# Reading an antibody interface on a bacterial HPt domain

The binder, an antibody Fv, covers a mostly helical face of a bacterial HPt domain-containing protein, where hydrophobic side chains lie among polar and charged ones. All structures and outcomes here are model predictions, untested at the bench.

Target: MNEKPNFNYIDQLADGDLDFKAKLVVVIKKEFPLELQQYHAAVSSNNLFQIAEVVHKLKNKISMLGMESGYLIAQEYEENLKQNSTSKAARFEEVLALMNAFINSF

Starting design: VH: QVKLQQSGAEFVKAGASVKLSCKTSGYSLTGLLLHWVKQSPGQGLEWIGEINLIRGKANYNQKFKGKATLTVDKSSSTAYMHLNSLTSEDSAVYYCTSGPPPAGSWGQGTTVTVSS VL: DIELTQSPLSLPVSLGDQASISCTSSQSLLDSNGKTELHWYLQKPGQSPKLLIYTVSNRLSGVPDRFSGSGSGTDFTLKISRVEAADLGIYFCSQTLQRPLTFGGGTKLEIK

Backbone model:
Amino acid sequence: MNEKPNFNYIDQLADGDLDFKAKLVVVIKKEFPLELQQYHAAVSSNNLFQIAEVVHKLKNKISMLGMESGYLIAQEYEENLKQNSTSKAARFEEVLALMNAFINSF
Amino acid sequence: QVKLQQSGAEFVKAGASVKLSCKTSGYSLTGLLLHWVKQSPGQGLEWIGEINLIRGKANYNQKFKGKATLTVDKSSSTAYMHLNSLTSEDSAVYYCTSGPPPAGSWGQGTTVTVSS
Amino acid sequence: DIELTQSPLSLPVSLGDQASISCTSSQSLLDSNGKTELHWYLQKPGQSPKLLIYTVSNRLSGVPDRFSGSGSGTDFTLKISRVEAADLGIYFCSQTLQRPLTFGGGTKLEIK
Repeated sequence: MNEKPNFNYIDQLADGDLDFKAKLVVVIKKEFPLELQQYHAAVSSNNLFQIAEVVHKLKNKISMLGMESGYLIAQEYEENLKQNSTSKAARFEEVLALMNAFINSF
Repeated sequence: QVKLQQSGAEFVKAGASVKLSCKTSGYSLTGLLLHWVKQSPGQGLEWIGEINLIRGKANYNQKFKGKATLTVDKSSSTAYMHLNSLTSEDSAVYYCTSGPPPAGSWGQGTTVTVSS
Repeated sequence: DIELTQSPLSLPVSLGDQASISCTSSQSLLDSNGKTELHWYLQKPGQSPKLLIYTVSNRLSGVPDRFSGSGSGTDFTLKISRVEAADLGIYFCSQTLQRPLTFGGGTKLEIK
């Protein structure tokens, strides 16, 4: 996957308001590790409904950090889970790894 | 994903004002920037402006400054567009839309018909 | 402002034909992250526009692979390899590089 996370969308939202950007970044840095942990716990319990709920939250952060194809992978995975399929789980893990690396870099 | 529900059709007289609404629903941080788009009969699409649903700050296409005013009611998660001094040129379908591609959503549109 | 010029404005075709729609930008749509911020929408009669292709060439989930986008710099093309009745409507290109956001004038795809 050649796509990488970035701040382009967050910068558009902030429109030069550095305090707003900082608050949004703090929320992402606080919530993403917790949601990642929740995701892996739900996967371990094989609770597809619970997995789908966490994937939905993670999908929003993926979009906020500018990952276009990452968002579509997450969306397809979420829909598969609602239909009792884990198809795209491995692709979604690749997206989470990129997100995790980026979030830890700042 | 953000769902966008727009208010119903408006039939108004020239010179009047109208206030259109766009209610956002669904849990999402990505729906924070809401855009408004005009589609005139037989015409292309024109971006009117945008509003940050948290900050309440709007940015406008220069063409629509003085015509459109964008506001938000944070307690009801509803954005509004006020159009003043209506003329027949304001007869159009007005859309709200949010999110960056590919995450974006579009409302169903609100038809405004201005009679002389 | 960035102008987007679409051609043709009306495109009558027979079912099964290939269709090709051009969008030309008054300036490059390449952003600082190396993405070209050109998107394609289809608006079917009585509906809101729906995103079809984002960032020049990427199809949304559920968009058939007979749709393809290409181009770079200022010149972009949407192709439909085998037109079906469900493809009828107005196609718009759009740019999200800078404000004001702008759209092409539209191309009406219609079956003879």

Numbering runs sequentially along each chain, not by an antibody scheme. Binder residues are marked heavy or light; all others are the target's. Each candidate is compared with the baseline, the best design so far.

## Heavy p.Ser28Asp + p.Asn52Phe

Q: Heavy Ser28 in CDR-H1 grazes Asn60, and heavy Asn52 in CDR-H2 hydrogen-bonds to the Leu13 backbone. Do these swaps weaken predicted binding?

A: Yes, greatly. No reliable pose emerges, so neither swap can be singled out.

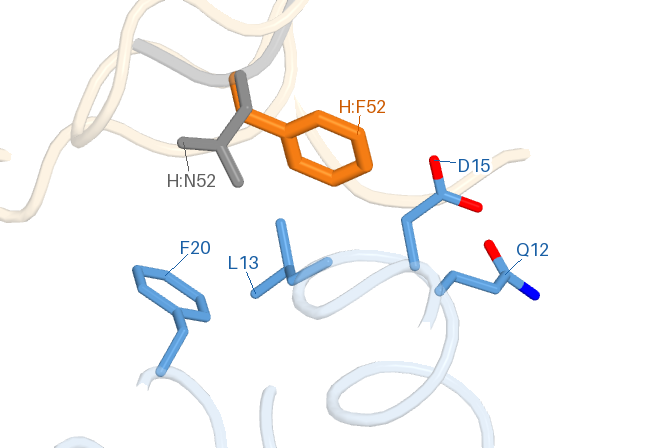
Heavy p.Asn52Phe laid onto the baseline pose near Gln12, Leu13, Asp15 and Phe20, with the old side chain gray, the new orange and the target blue. Throughout, dashed lines are the polar contacts of just the one model drawn; the text counts only contacts that most of the models share.

## Heavy p.Pro101Ile

Q: Heavy Pro101 in CDR-H3 only brushes Glu68. Would isoleucine be expected to raise or lower binding?

A: Lower it sharply, most likely. The placement becomes uncertain. So slight a contact cannot explain that; proline's ring may instead hold the loop in shape.

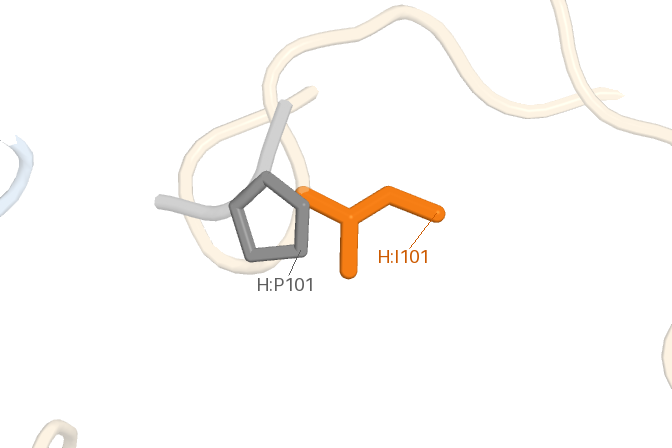
Heavy p.Pro101Ile, with no target residue near enough to draw.

## Heavy p.Asn52Val + p.Asn59Tyr

Q: In CDR-H2, heavy Asn52 hydrogen-bonds to the Leu13 backbone and heavy Asn59 to Asp15. Would ordering this candidate give me a better binder?

A: No, a much worse one is predicted, with no dependable pose. Removing two polar amides at once may be costly.

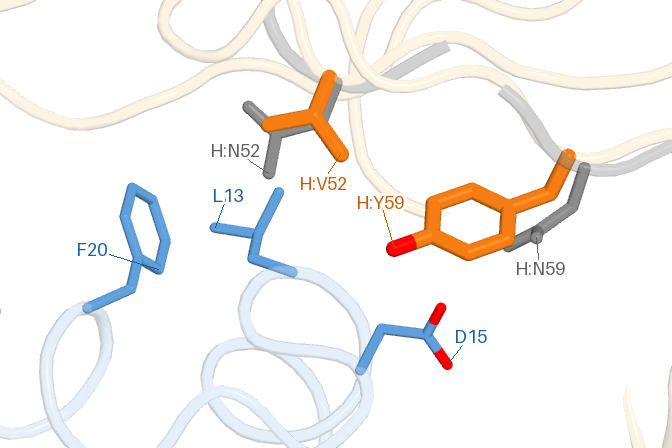
Heavy p.Asn52Val + p.Asn59Tyr laid onto the baseline pose near Leu13, Asp15 and Phe20.

## Heavy p.Gly99Val + p.Pro102Phe

Q: In CDR-H3, heavy Gly99 skims Tyr9, while heavy Pro102 rests on Glu68, Tyr71 and Leu72. What is the verdict?

A: Strongly detrimental, by prediction. The complex is poorly defined. Both swaps add bulk and alter backbone preferences, so either could distort the loop.

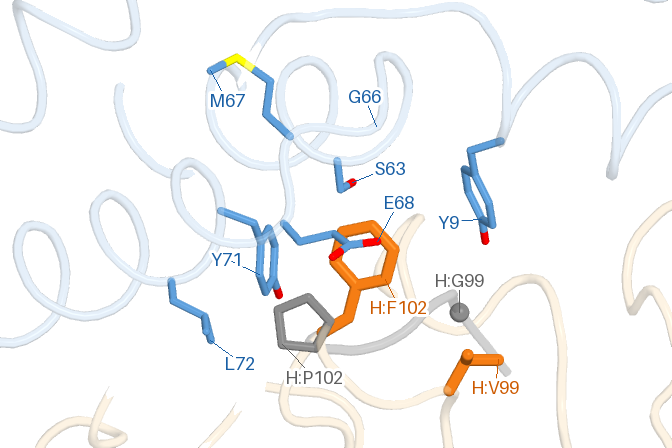
Heavy p.Gly99Val + p.Pro102Phe near Tyr9, Glu68, Tyr71 and Leu72.

## Light p.Lys35Arg + p.Glu37Ile

Q: In CDR-L1, light Lys35 forms a salt bridge with Glu68 and hydrogen-bonds to the Gly66 backbone; light Glu37 hydrogen-bonds to Asn8. Should I expect binding to stay intact or change?

A: Expect a change for the worse. No trustworthy pose remains. Arginine keeps the charge, but isoleucine may suit these polar surroundings poorly.

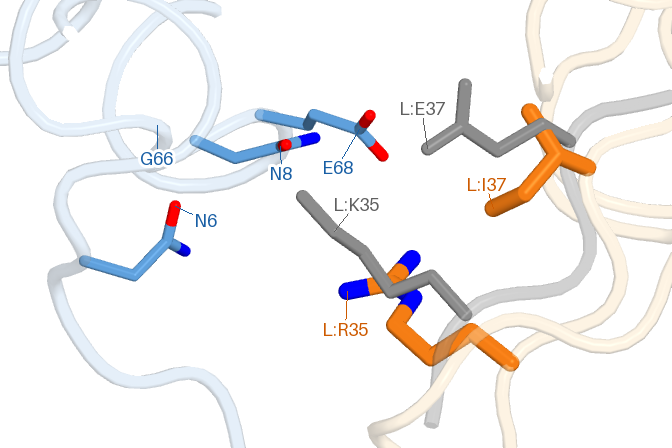
Light p.Lys35Arg + p.Glu37Ile laid onto the baseline pose near Asn6, Asn8, Gly66 and Glu68.

## Heavy p.Ile54Leu + p.Pro100Asn

Q: Heavy Ile54 in CDR-H2 lies against Phe20, and heavy Pro100 in CDR-H3 against Tyr9. Is predicted binding worse or better with these swaps?

A: Far worse, without a settled pose. Leucine is the milder change, making the lost proline a plausible but unproven cause.

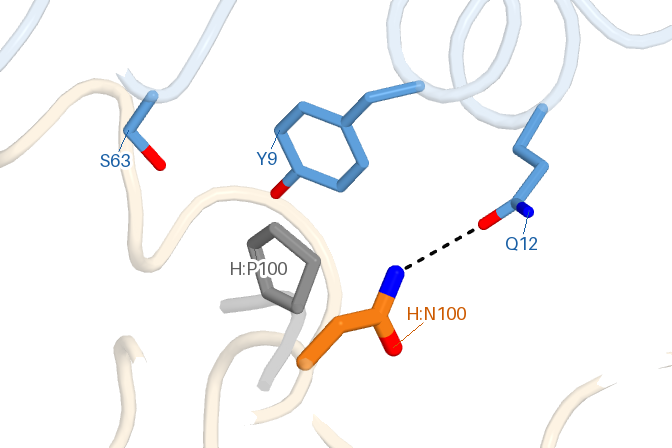
Heavy p.Pro100Asn near Tyr9, Gln12 and Ser63.

## Heavy p.Thr30Val + p.Ala103Asn

Q: The backbone of heavy Thr30 in CDR-H1 hydrogen-bonds to Tyr9, and heavy Ala103 in CDR-H3 sits against Tyr71. Do these swaps weaken modelled binding?

A: Yes, they do, and the pose becomes doubtful. Valine is about threonine's size, whereas asparagine may crowd Tyr71, though neither is tried alone.

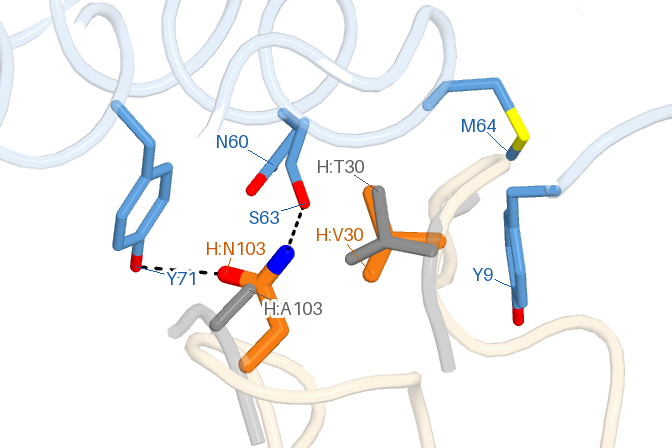
Heavy p.Thr30Val + p.Ala103Asn near Tyr9, Asn60, Met64 and Tyr71.

## Light p.Glu37Arg + p.Pro100Gln

Q: Light Glu37 hydrogen-bonds to Asn8, while light Pro100 in CDR-L3 has no lasting target contact. Would these swaps be expected to raise or lower binding?

A: Raise it greatly, most likely, and both enter the baseline. Light Arg37 forms a salt bridge with Glu68; light Gln100 still has no stable partner. Light Lys35 also pairs with Glu3, light Arg99 pairs with Asp15, and heavy Leu33 meets Gln12. Reversing a negative charge near Glu68 plausibly helps, but the glutamine could contribute indirectly.

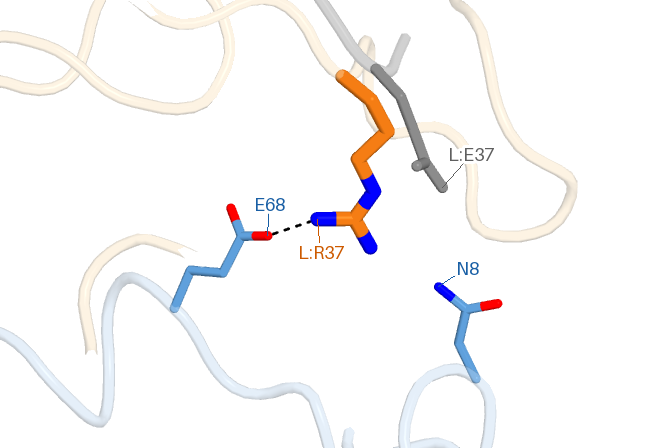
Light p.Glu37Arg near Asn8 and Glu68.

## Heavy p.Asn52Gly + light p.Tyr54Arg

Q: Heavy Asn52 hydrogen-bonds to the Leu13 backbone. Light Tyr54, a framework residue, leans on Glu68 and hydrogen-bonds to its backbone. Would ordering this candidate give me a better binder?

A: No, the prediction is much worse. Heavy Gly52 loses steady contact, while light Arg54 pairs with Glu68 and touches Leu72. Some contacts form elsewhere, but heavy Thr30 lets go of Tyr9, heavy Pro102 of Glu68, and heavy Ala103 of Tyr71. An extra salt bridge apparently cannot offset these losses.

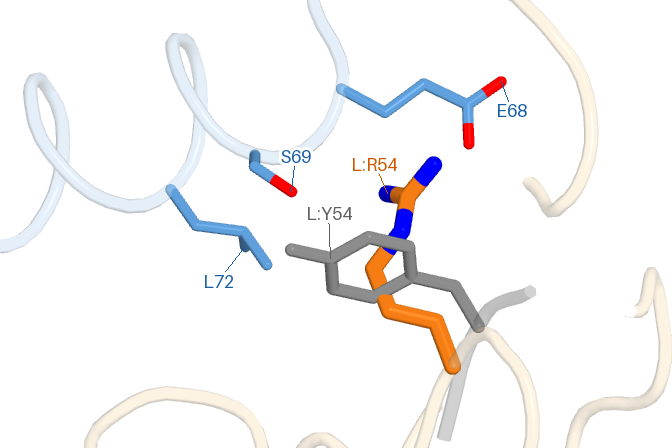
Light p.Tyr54Arg near Glu68, Ser69 and Leu72.

## Heavy p.Asn52Phe + p.Ile54Tyr

Q: Heavy Asn52 still bonds to the Leu13 backbone, and heavy Ile54 contacts Phe20. What is the verdict on two aromatics?

A: Beneficial in the model, so both are kept. Heavy Phe52 covers Leu13 and Phe20, and heavy Tyr54 also meets Phe20. The backbone bond to Tyr9 moves from heavy Thr30 to heavy Gly31, and heavy Leu29 leaves Met64. The rings probably bury this hydrophobic patch well. Heavy Phe52 fared badly earlier, so its partner swap or the baseline seems to matter.

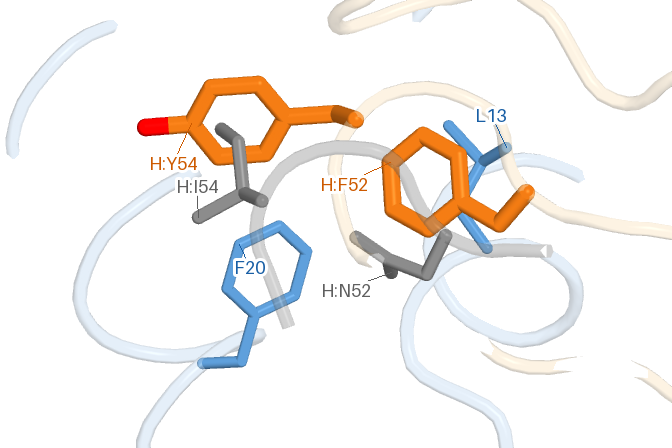
Heavy p.Asn52Phe + p.Ile54Tyr near Leu13 and Phe20.

## Heavy p.Tyr54Arg

Q: Heavy Tyr54 now rests on Phe20. Should I expect arginine to leave binding intact or change it?

A: Change it, for the worse, by prediction. Heavy Arg54 finds no steady partner, and heavy Gly31 loses its bond to Tyr9, although the light chain gains contacts with Glu68. A flexible, charged side chain likely covers Phe20 less well than a ring.

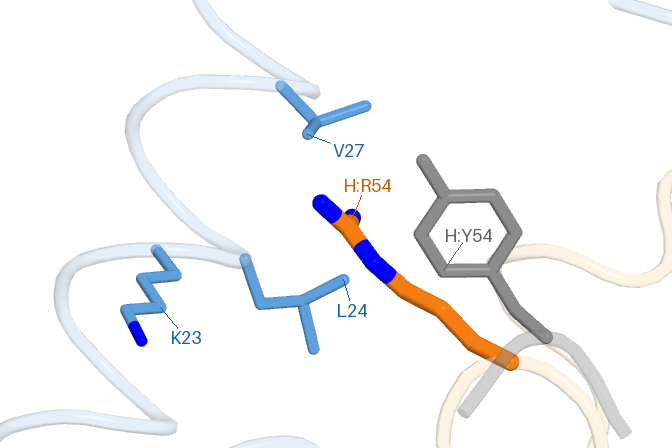
Heavy p.Tyr54Arg near Lys23, Leu24 and Val27, with the baseline binder laid onto the new pose.

## Light p.Tyr54Lys + p.Arg99Lys

Q: Light Tyr54 hydrogen-bonds to Ser69 and lies on Leu72; light Arg99 in CDR-L3 pairs with Asp15. Is computed binding worse or better with two lysines?

A: Much worse, with no credible pose. Both candidates that replace light Tyr54 suffer, hinting that its ring matters, but each carries a second swap.

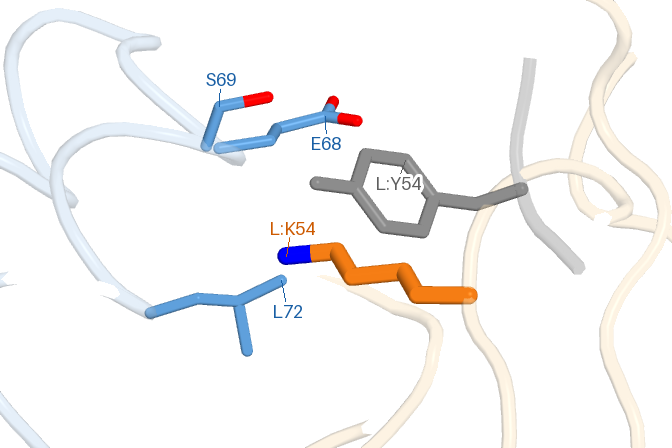
Light p.Tyr54Lys near Glu68, Ser69 and Leu72.

## Heavy p.Thr30Ile

Q: Heavy Thr30 now only grazes Leu13 and Met64. Does isoleucine weaken predicted binding?

A: No, it strengthens it, and the swap joins the baseline. Heavy Ile30 nestles against Leu24, probably because it is longer and more hydrophobic. The earlier valine was shorter, came with another swap and sat in a different baseline.

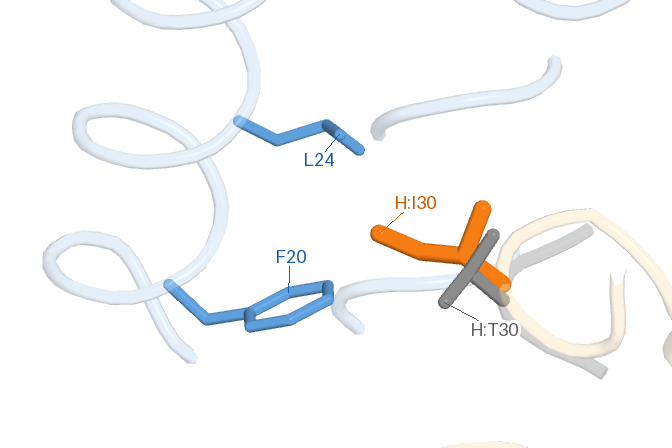
Heavy p.Thr30Ile near Phe20 and Leu24.

## Heavy p.Pro101Val

Q: Heavy Pro101 now presses against Tyr9 and Glu68. Would valine be expected to raise or lower binding?

A: Lower it, most likely. Heavy Val101 only skims Glu68. Despite gains elsewhere, heavy Pro102 leaves Leu72 and light Lys35 loses its bond to Gly66. As with isoleucine, the loop seems to miss proline's constraint.

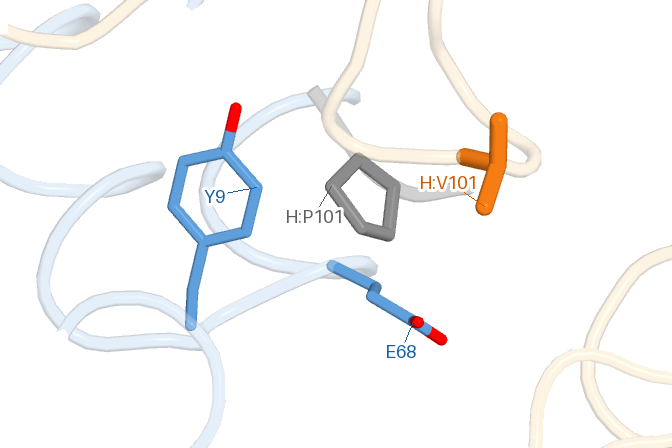
Heavy p.Pro101Val near Tyr9 and Glu68.

## Heavy p.Gly26Phe + p.Gly31Asp

Q: In CDR-H1, heavy Gly26 brushes His56, and the heavy Gly31 backbone hydrogen-bonds to Tyr9. Would ordering this candidate give me a better binder?

A: No, a far worse one is expected. The pose shifts: heavy Phe26 has no stable contact, and heavy Asp31 lies against Asn60. Heavy Tyr27 loses its packing on Asn60 and its bond to Ser63, and heavy Asn59 releases Asp15. The loop may need one or both glycines to fit.

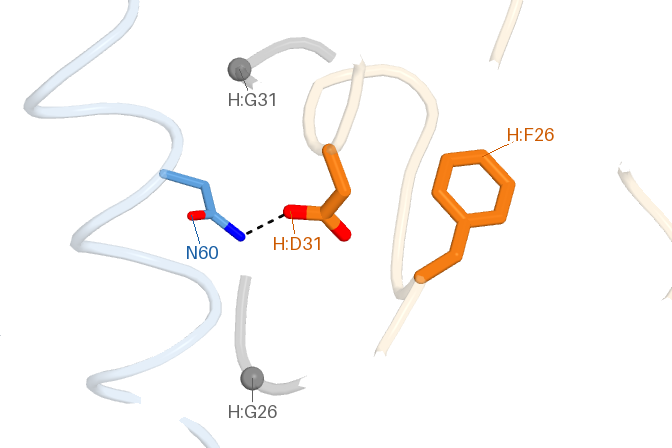
Heavy p.Gly26Phe + p.Gly31Asp near Asn60, with the baseline binder laid onto the new pose.

## The resulting design

The best design carries heavy p.Thr30Ile + p.Asn52Phe + p.Ile54Tyr and light p.Glu37Arg + p.Pro100Gln. It is predicted to bind far better than the start, with a confidently modelled interface.

Final design: VH: QVKLQQSGAEFVKAGASVKLSCKTSGYSLIGLLLHWVKQSPGQGLEWIGEIFLYRGKANYNQKFKGKATLTVDKSSSTAYMHLNSLTSEDSAVYYCTSGPPPAGSWGQGTTVTVSS VL: DIELTQSPLSLPVSLGDQASISCTSSQSLLDSNGKTRLHWYLQKPGQSPKLLIYTVSNRLSGVPDRFSGSGSGTDFTLKISRVEAADLGIYFCSQTLQRQLTFGGGTKLEIK

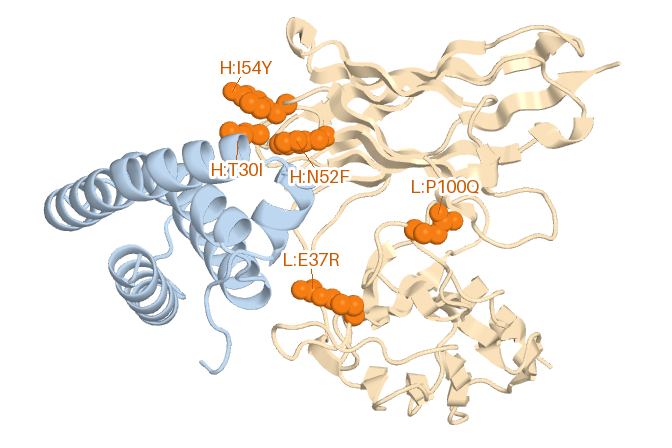
The whole final complex, with the target pale blue, the binder pale orange and side chains that differ from the start as orange spheres.

## What this target wants

The predictions favor hydrophobic cover for Leu13, Phe20 and Leu24, supplied by aromatics at heavy 52 and 54 and isoleucine at heavy 30. They favor positive charge opposite the acids: light Lys35 and light Arg37 at Glu68, light Arg99 and heavy Lys57 at Asp15, and heavy Arg55 at Asp17.

The modelled interface also rests on the prolines at heavy 100 to 102, against Tyr9, Glu68, Tyr71 and Leu72. Heavy Tyr27 hydrogen-bonds to Asn60 and Ser63, heavy Asn59 to Asp15, and light Tyr54 lies on Leu72.

The predictions disfavor branched replacements for heavy Pro101 and arginine at heavy 54. On weaker evidence from paired swaps, they also argue against replacing the neighboring prolines, enlarging the CDR-H1 glycines or trading light Tyr54 for a positive charge.